# Fitting a nanobody to a RapZ domain protein

A methionine sits on a helix of the RapZ C-terminal domain-containing protein from Corynebacterium diphtheriae, about one turn from a histidine and a glutamate. This mix of greasy, polar and charged side chains is the surface our nanobody faces.

The target: MIHLISCSAKTAKNLKEKYPHAAMVDVRHLHDPSPTCQDLFGDDLQVFDAMTNTYADKLMVFNAIGLVSQEAKTHGKVIVFCEGGWQRSVAIVEHAAMSLIGYRVKITHMEAIPQNPNLTPHDVLQMMRSELADMRRYDEPLTVEEFAYHVHNLEEALGETDV

The starting nanobody: ELQLVESGGGLVQAGGSLTVSCAASGFTFSNYEMGWSRQAPGKERELVAAILSDGSTGYADTVKGRFTISRDNAKNTLYLQMNSLKPEDTAMYYCAKQNKIGGNRIWYWGQGTQVTVSG

Predicted structure:
Amino acid sequence: MIHLISCSAKTAKNLKEKYPHAAMVDVRHLHDPSPTCQDLFGDDLQVFDAMTNTYADKLMVFNAIGLVSQEAKTHGKVIVFCEGGWQRSVAIVEHAAMSLIGYRVKITHMEAIPQNPNLTPHDVLQMMRSELADMRRYDEPLTVEEFAYHVHNLEEALGETDV
Amino acid sequence: ELQLVESGGGLVQAGGSLTVSCAASGFTFSNYEMGWSRQAPGKERELVAAILSDGSTGYADTVKGRFTISRDNAKNTLYLQMNSLKPEDTAMYYCAKQNKIGGNRIWYWGQGTQVTVSG
Repeated sequence: MIHLISCSAKTAKNLKEKYPHAAMVDVRHLHDPSPTCQDLFGDDLQVFDAMTNTYADKLMVFNAIGLVSQEAKTHGKVIVFCEGGWQRSVAIVEHAAMSLIGYRVKITHMEAIPQNPNLTPHDVLQMMRSELADMRRYDEPLTVEEFAYHVHNLEEALGETDV
Repeated sequence: ELQLVESGGGLVQAGGSLTVSCAASGFTFSNYEMGWSRQAPGKERELVAAILSDGSTGYADTVKGRFTISRDNAKNTLYLQMNSLKPEDTAMYYCAKQNKIGGNRIWYWGQGTQVTVSG
């Protein structure tokens, strides 16, 4: 099982203590997209475009993607971090996963906030049912963090936490 | 209503080619990572190809160089072009939509289309 984790620099310090054998990849040297991508999550096309705006930036981004992919194959757990944990580290993890298709890969974005306004309570239920089916089929139980976050997303979809 | 409807499966000889497609509805197609998974009898489901909303693609080593994933955002359609097919590619092929909930990737699957490679 490969586990890719994106997070803030603060969270990365805590995770390294919890997982001392995990590979750590600092991506704070990559171009910061925040001035042009206000509050966009790192899986948005605009974030990646901003991070790769120049040829030099593109080269650094692809080197970081390659490093994460390589560390994943040798260490199994890779913690990728930027300052805020919302954009650069997320983009790198999402793109590194593209070279890990066919591997058993779990991705956790520690600083994620649900950004899918079209997600209905039915969609959340169908996604939870799919997760439960995968848990049974592959004998892969949810972590406490995954379970708590599914509950949070259902509450968001029902409007219970923000009202 | 979210729907993923696969089509284009069938019987093909080893070395042959086949394209499967997925008609998607009920969500903003262009905003989501999409993929193709497959499941052979008695085997685990495996993701074989994925495409990000920015058009970046990824492939499992077992299909790299032979399979091409693509999307047409204007038609809400996902494609998998499969070339140089082998008997071990025989499986039910599922269109997959990625739904990011709480920082964990979750895939929603269609009903599948059967691909059978003989020879």

However believable they look, the structures and binding effects here are all computed, not measured.

The methionine is target M98, and its neighbours are target H95 and E94. Residues belong to the binder unless marked as the target's, and numbering runs sequentially along each chain rather than by an antibody scheme. Each variant is built on, and compared with, the best so far: the working design.

## CDR3 and the target strand

Q: What does G103A+R105H do in CDR3?

A: It is expected to reduce affinity, so the starting design stays. G103 makes a backbone hydrogen bond with target H109, while R105 forms a salt bridge with target E94 and rests against target I107. The variant cannot be placed reliably, leaving the responsible substitution unknown.

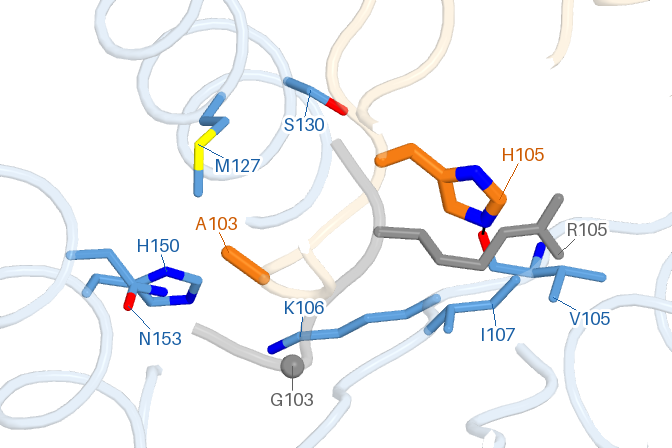
G103A+R105H near target V105, K106 and I107, with old side chains gray, new ones orange and target residues blue. Only one of the repeated predictions is pictured each time, with dashes for its possible hydrogen bonds; the text goes by what most predictions agree on, which may be fewer bonds.

## The CDR loops and the target helices

Q: How does S56F+Y59K fare in CDR2?

A: The pair is expected to enhance affinity greatly, and both substitutions enter the working design. Serine only grazes target H95 and M98, whereas phenylalanine packs against both and target F62, plausibly burying more nonpolar surface. Position 59 stays peripheral. The binder also shifts, giving its G102 a backbone hydrogen bond to target Y149.

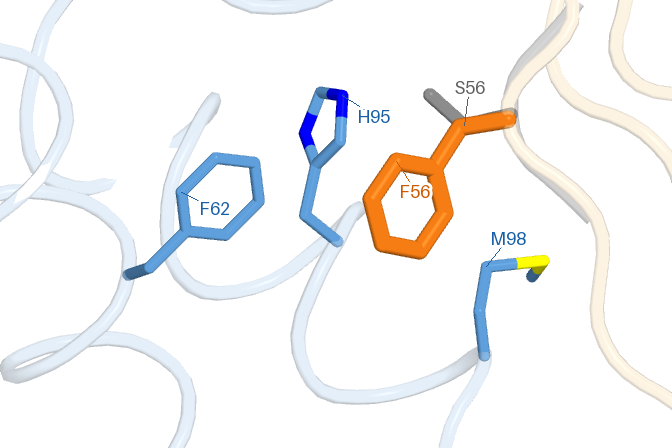
S56F beside target F62, H95 and M98.

Q: What about G102K in CDR3?

A: This is expected to reduce affinity. The bond to target Y149 survives, and framework E44 gains a salt bridge with target R137, but binder I101 leaves target L119. The loop may prefer glycine's flexibility.

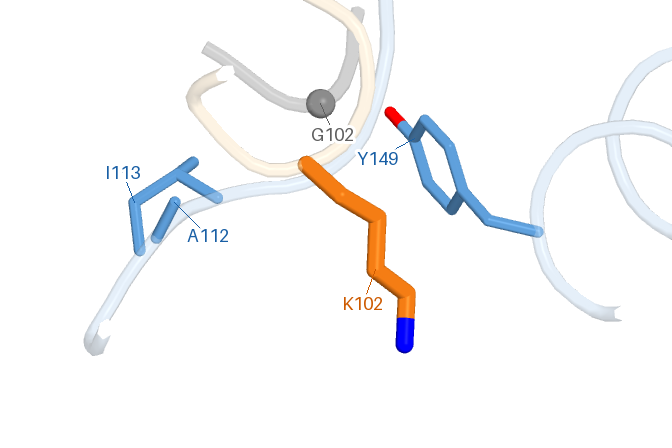
Binder G102K with target A112, I113 and Y149.

Q: What happens with F56V+N99S, spanning CDR2 and CDR3?

A: A large reduction in affinity is expected. Valine still meets target H95 and M98 but misses target F62, while S99 gains a hydrogen bond to target E131. The binder moves and CDR3 trades several contacts, so the missing ring is only one possible cause.

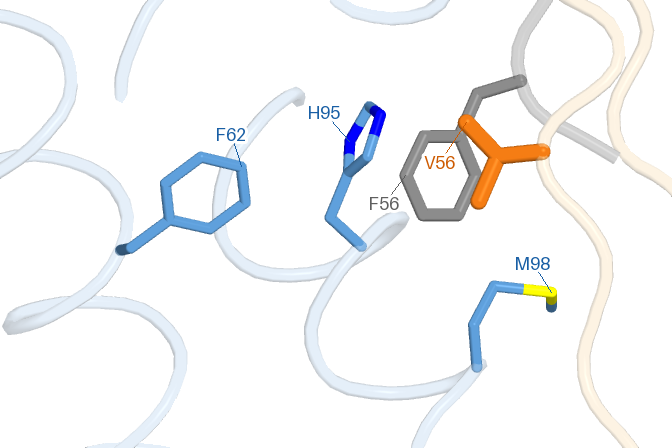
F56V with target F62, H95 and M98.

Q: And G58R+I106V, in the same two loops?

A: It is expected to reduce affinity sharply, and no dependable pose emerges. In the working design, G58 skims target M98 and I101, and I106 leans on target M127. Arginine may need more room than glycine leaves, though this pair alone cannot show that.

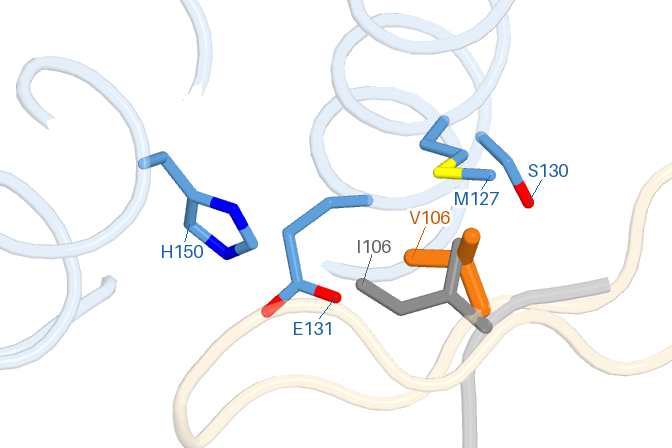
I106V laid onto the earlier design's pose, near target M127, S130, E131 and H150.

Q: What comes of E33R+K59R, in CDR1 and CDR2?

A: Together they are expected to reduce affinity considerably. R33 replaces a repulsion from target E94 with a salt bridge, and position 59 remains marginal. However, the binder shifts and CDR3 loses contacts with target L119, M127 and Y149, which may outweigh the better charge match.

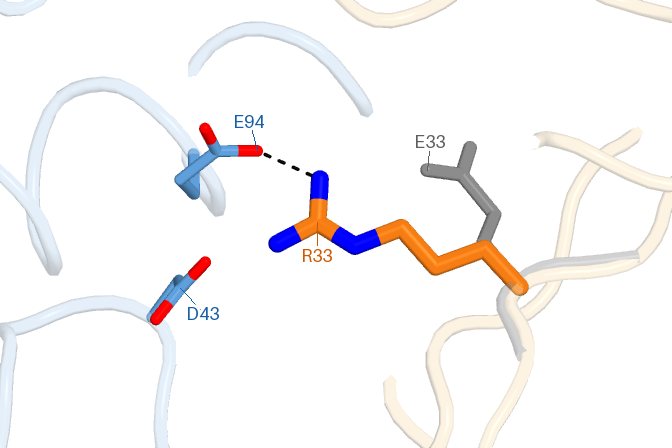
E33R near target D43 and E94, with the old binder laid onto the new pose.

Q: How does L52R do in CDR2?

A: Expected affinity drops steeply. Arginine keeps leucine's packing against target H95 and M98, adding a salt bridge to target E94 and hydrogen bonds to target H95 and the target D43 backbone. These contacts do not explain the loss, but stripping water from a charged group may cost more than they repay.

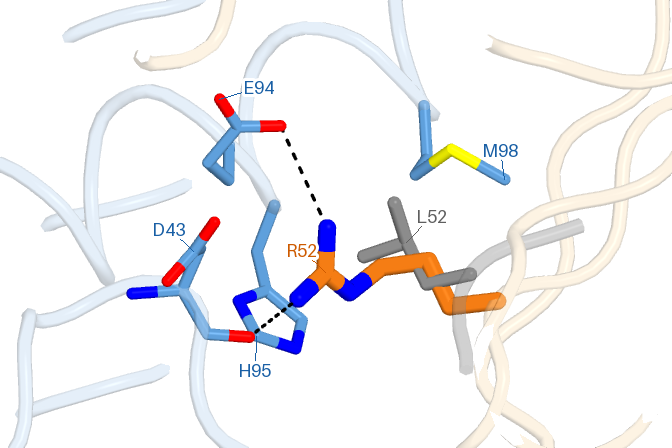
L52R among target D43, E94, H95 and M98.

## The rim of the interface

Q: What if K59Y restores the starting tyrosine in CDR2?

A: Affinity is expected to hold steady, and K59 stays. Either residue only brushes target M98 and I101, although I106 loses its packing against target M127 in this variant. The result points to S56F as the source of the earlier gain.

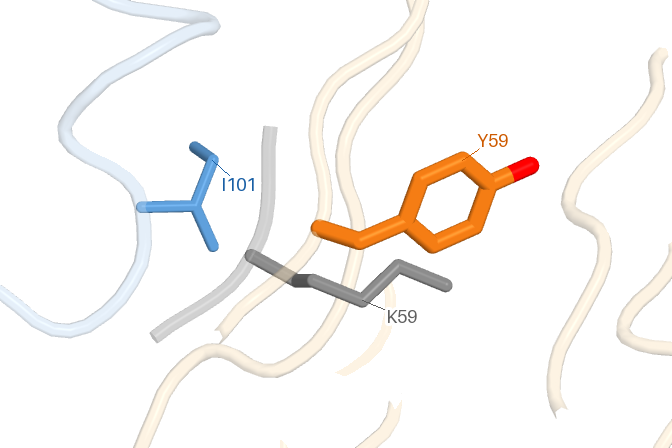
K59Y beside target I101.

Q: What does I106V do by itself?

A: Expected affinity is essentially unchanged, so I106 remains. The shorter valine gives up target M127 and just reaches target S130, while binder G102 loses its bond to target Y149. Those contacts appear dispensable, making G58R the likelier problem in G58R+I106V.

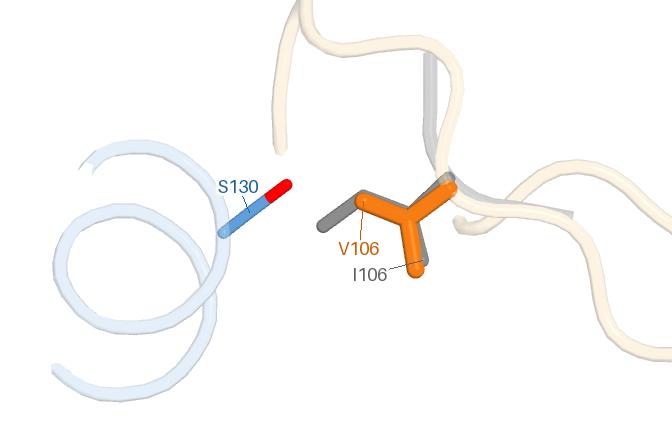
I106V near target S130, with the old binder laid onto the new pose.

## Nonpolar side chains in CDR2 and CDR3

Q: Where does F56I+I101V land?

A: It is expected to reduce affinity markedly. In CDR3, V101 retains isoleucine's contacts with target L119 and M127. I56, however, exchanges target F62, H95 and M98 for target F48. That casts suspicion on position 56 without isolating it.

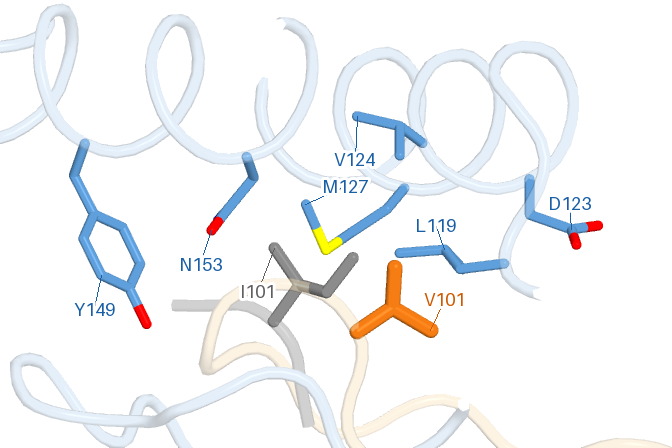
Binder I101V with target L119, V124, M127 and Y149.

Q: And F56Y alone?

A: Little change in affinity is expected, and F56 is kept. Tyrosine covers target H95 and M98 but no longer packs against target F62, and CDR3 lets go of target L119 and Y149. An aromatic ring over the histidine and methionine seems to be what counts.

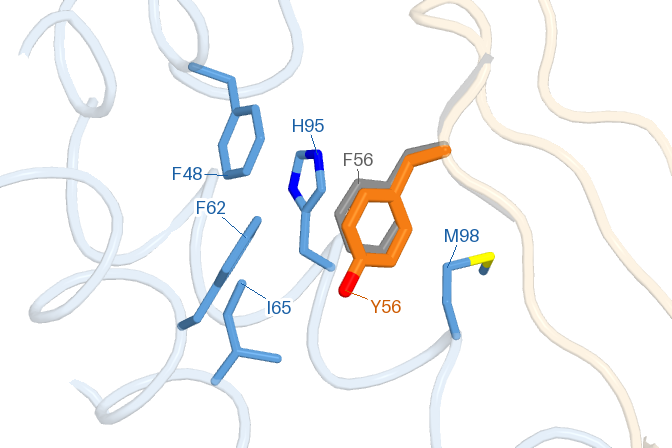
F56Y near target F62, H95 and M98, with the old binder laid onto the new pose.

## Around target E94 and H109

Q: What follows from K100Y in CDR3?

A: It is expected to enhance affinity and joins the working design. Lysine's salt bridge with target D43 gives way to a tyrosine that hydrogen-bonds to target E94 and H109 and packs against that histidine. A ring with a polar tip plausibly suits this mixed surface. As the binder resettles, R105 gains a hydrogen bond to the backbone of target V105.

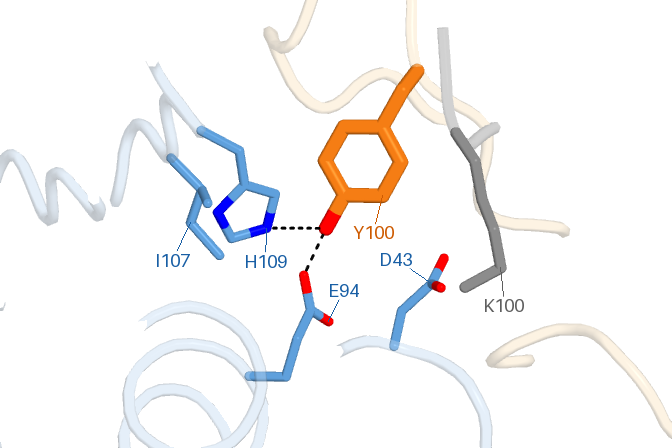
K100Y with target D43, E94, I107 and H109, the old binder laid onto the new pose.

Q: How does K59Y+Q98E compare?

A: Expected affinity stays about level, and neither substitution is adopted. Position 59 again hardly engages. In CDR3, Q98 grazes target E94, so glutamate brings like charges together. The shift in pose may help accommodate them.

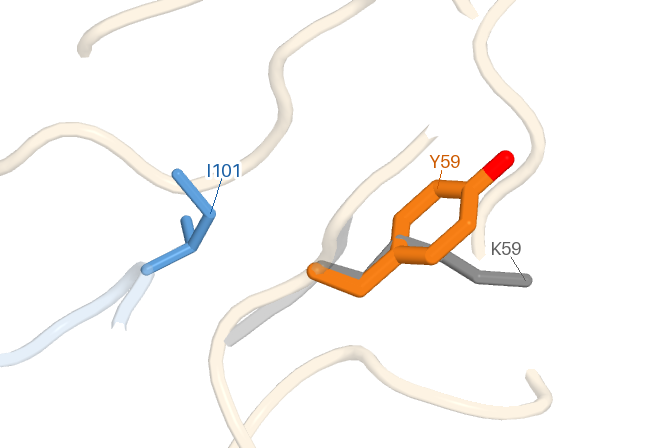
K59Y near target I101, with the old binder laid onto the new pose.

## CDR2 and its neighbouring loops

Q: What is the effect of D54I in CDR2?

A: This substitution is expected to reduce affinity. Isoleucine finds nonpolar partners in target L45 and F48 but cannot make aspartate's hydrogen bond to target H95. The binder also moves, drawing F56 off target M98. The new packing apparently fails to compensate.

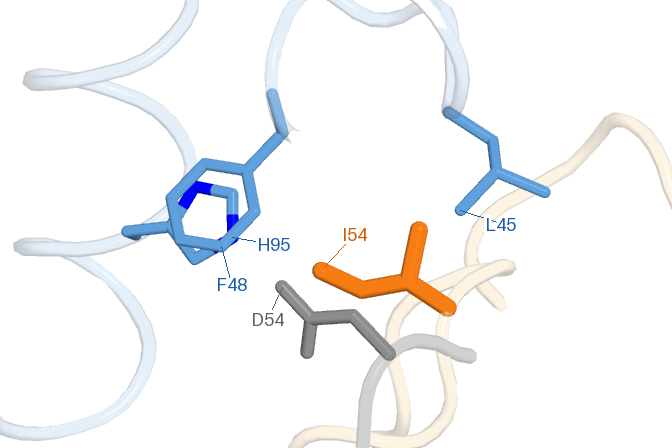
D54I beside target L45, F48 and H95.

Q: What about I51V+L52Y, in the same loop?

A: The pair is expected to reduce affinity substantially. Position 51 scarcely meets target M98 either way. Y52 packs against target E94 and H95 and hydrogen-bonds to the target D43 backbone, but loses leucine's contact with target M98, possibly a costly trade.

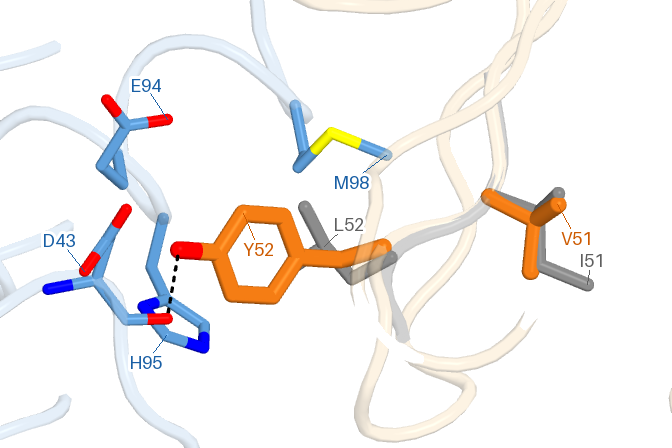
I51V+L52Y with target D43, E94, H95 and M98, the old binder laid onto the new pose.

Q: How does S53V+Y100N turn out?

A: A steep fall in affinity is expected. Position 53 in CDR2 stays at the fringe, near target L45. Asparagine loses tyrosine's hold on target E94 and H109, and R105's bond to target V105 disappears as the pose changes. Y100N is the likelier cause, though it is not tested alone.

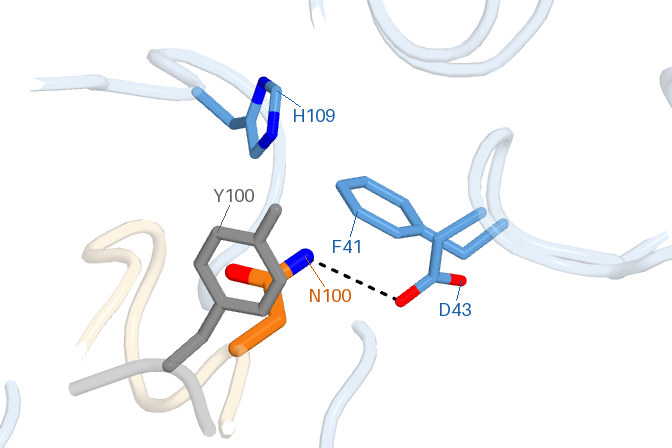
Y100N near target F41, D43 and H109, with the old binder laid onto the new pose.

Q: What does G26L do in CDR1?

A: It is expected to leave affinity much as it is, and G26 stays. The pose shifts, but neither residue makes lasting contact with the target.

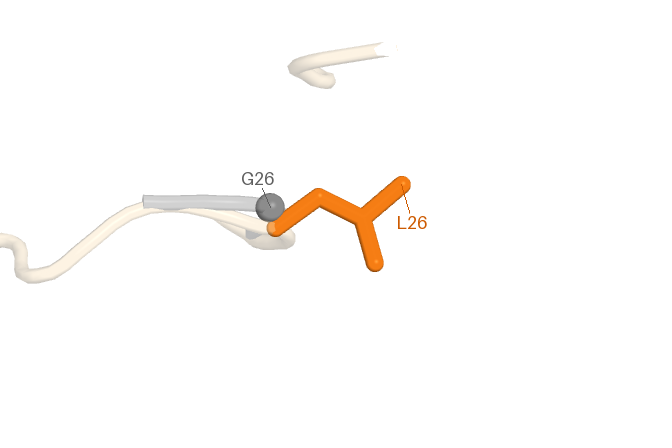
G26L, with the old binder laid onto the new pose and no target residue close enough to draw.

Q: And L52D, back in CDR2?

A: It is expected to reduce affinity severely. Leucine lies against target H95 and M98, whereas the variant has no trustworthy pose. Aspartate presumably sacrifices that nonpolar packing while bringing negative charge near target E94.

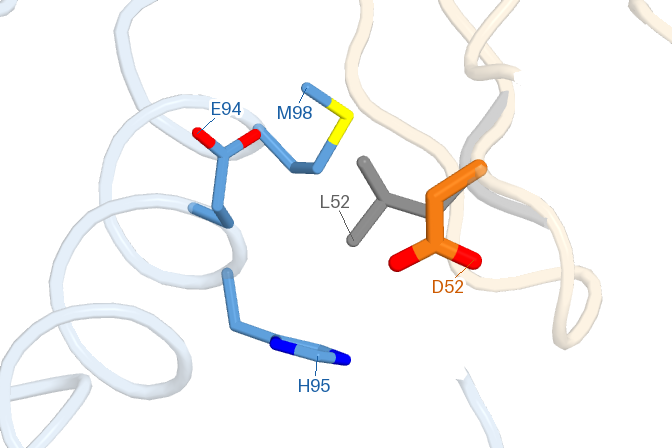
L52D laid onto the earlier design's pose, beside target E94, H95 and M98.

## The whole interface

The best design overall carries S56F+Y59K+K100Y, which is expected to enhance affinity greatly over the start. Its interface is predicted with confidence.

Its sequence: ELQLVESGGGLVQAGGSLTVSCAASGFTFSNYEMGWSRQAPGKERELVAAILSDGFTGKADTVKGRFTISRDNAKNTLYLQMNSLKPEDTAMYYCAKQNYIGGNRIWYWGQGTQVTVSG

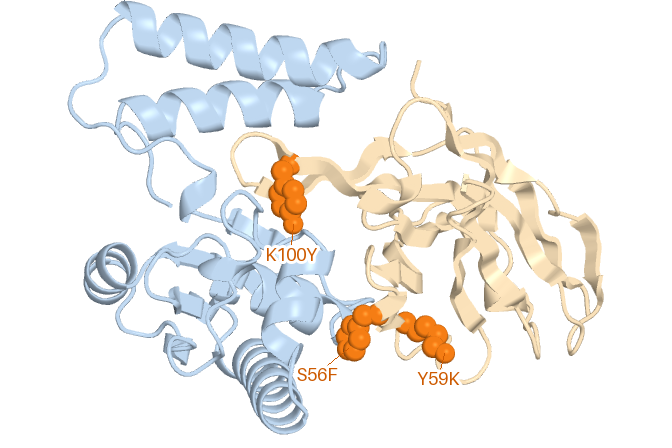
The final complex, with the target pale blue, the binder pale orange and side chains that differ from the start as orange spheres.

The predictions favor a CDR2 that covers target H95 and M98 with leucine at 52 and an aromatic ring at 56, while D54 hydrogen-bonds to the histidine. A50 adds contact with the methionine, and framework L47 and A60 extend the nonpolar patch over target I101.

In CDR3, they favor tyrosine at 100, linking target E94 and H109. G103, N104 and R105 then hydrogen-bond along the target strand from H109 to V105, while binder I101 rests on target H150.

The models argue against charge at 52, isoleucine at 54 and lysine at 102. Paired substitutions also suggest avoiding tyrosine at 52, branched aliphatic side chains at 56 and arginine at 58. Positions 26, 59 and 106 tolerate the single substitutions tried. An extra salt bridge is no assurance of higher predicted affinity here, and well-placed rings appear to serve this surface better.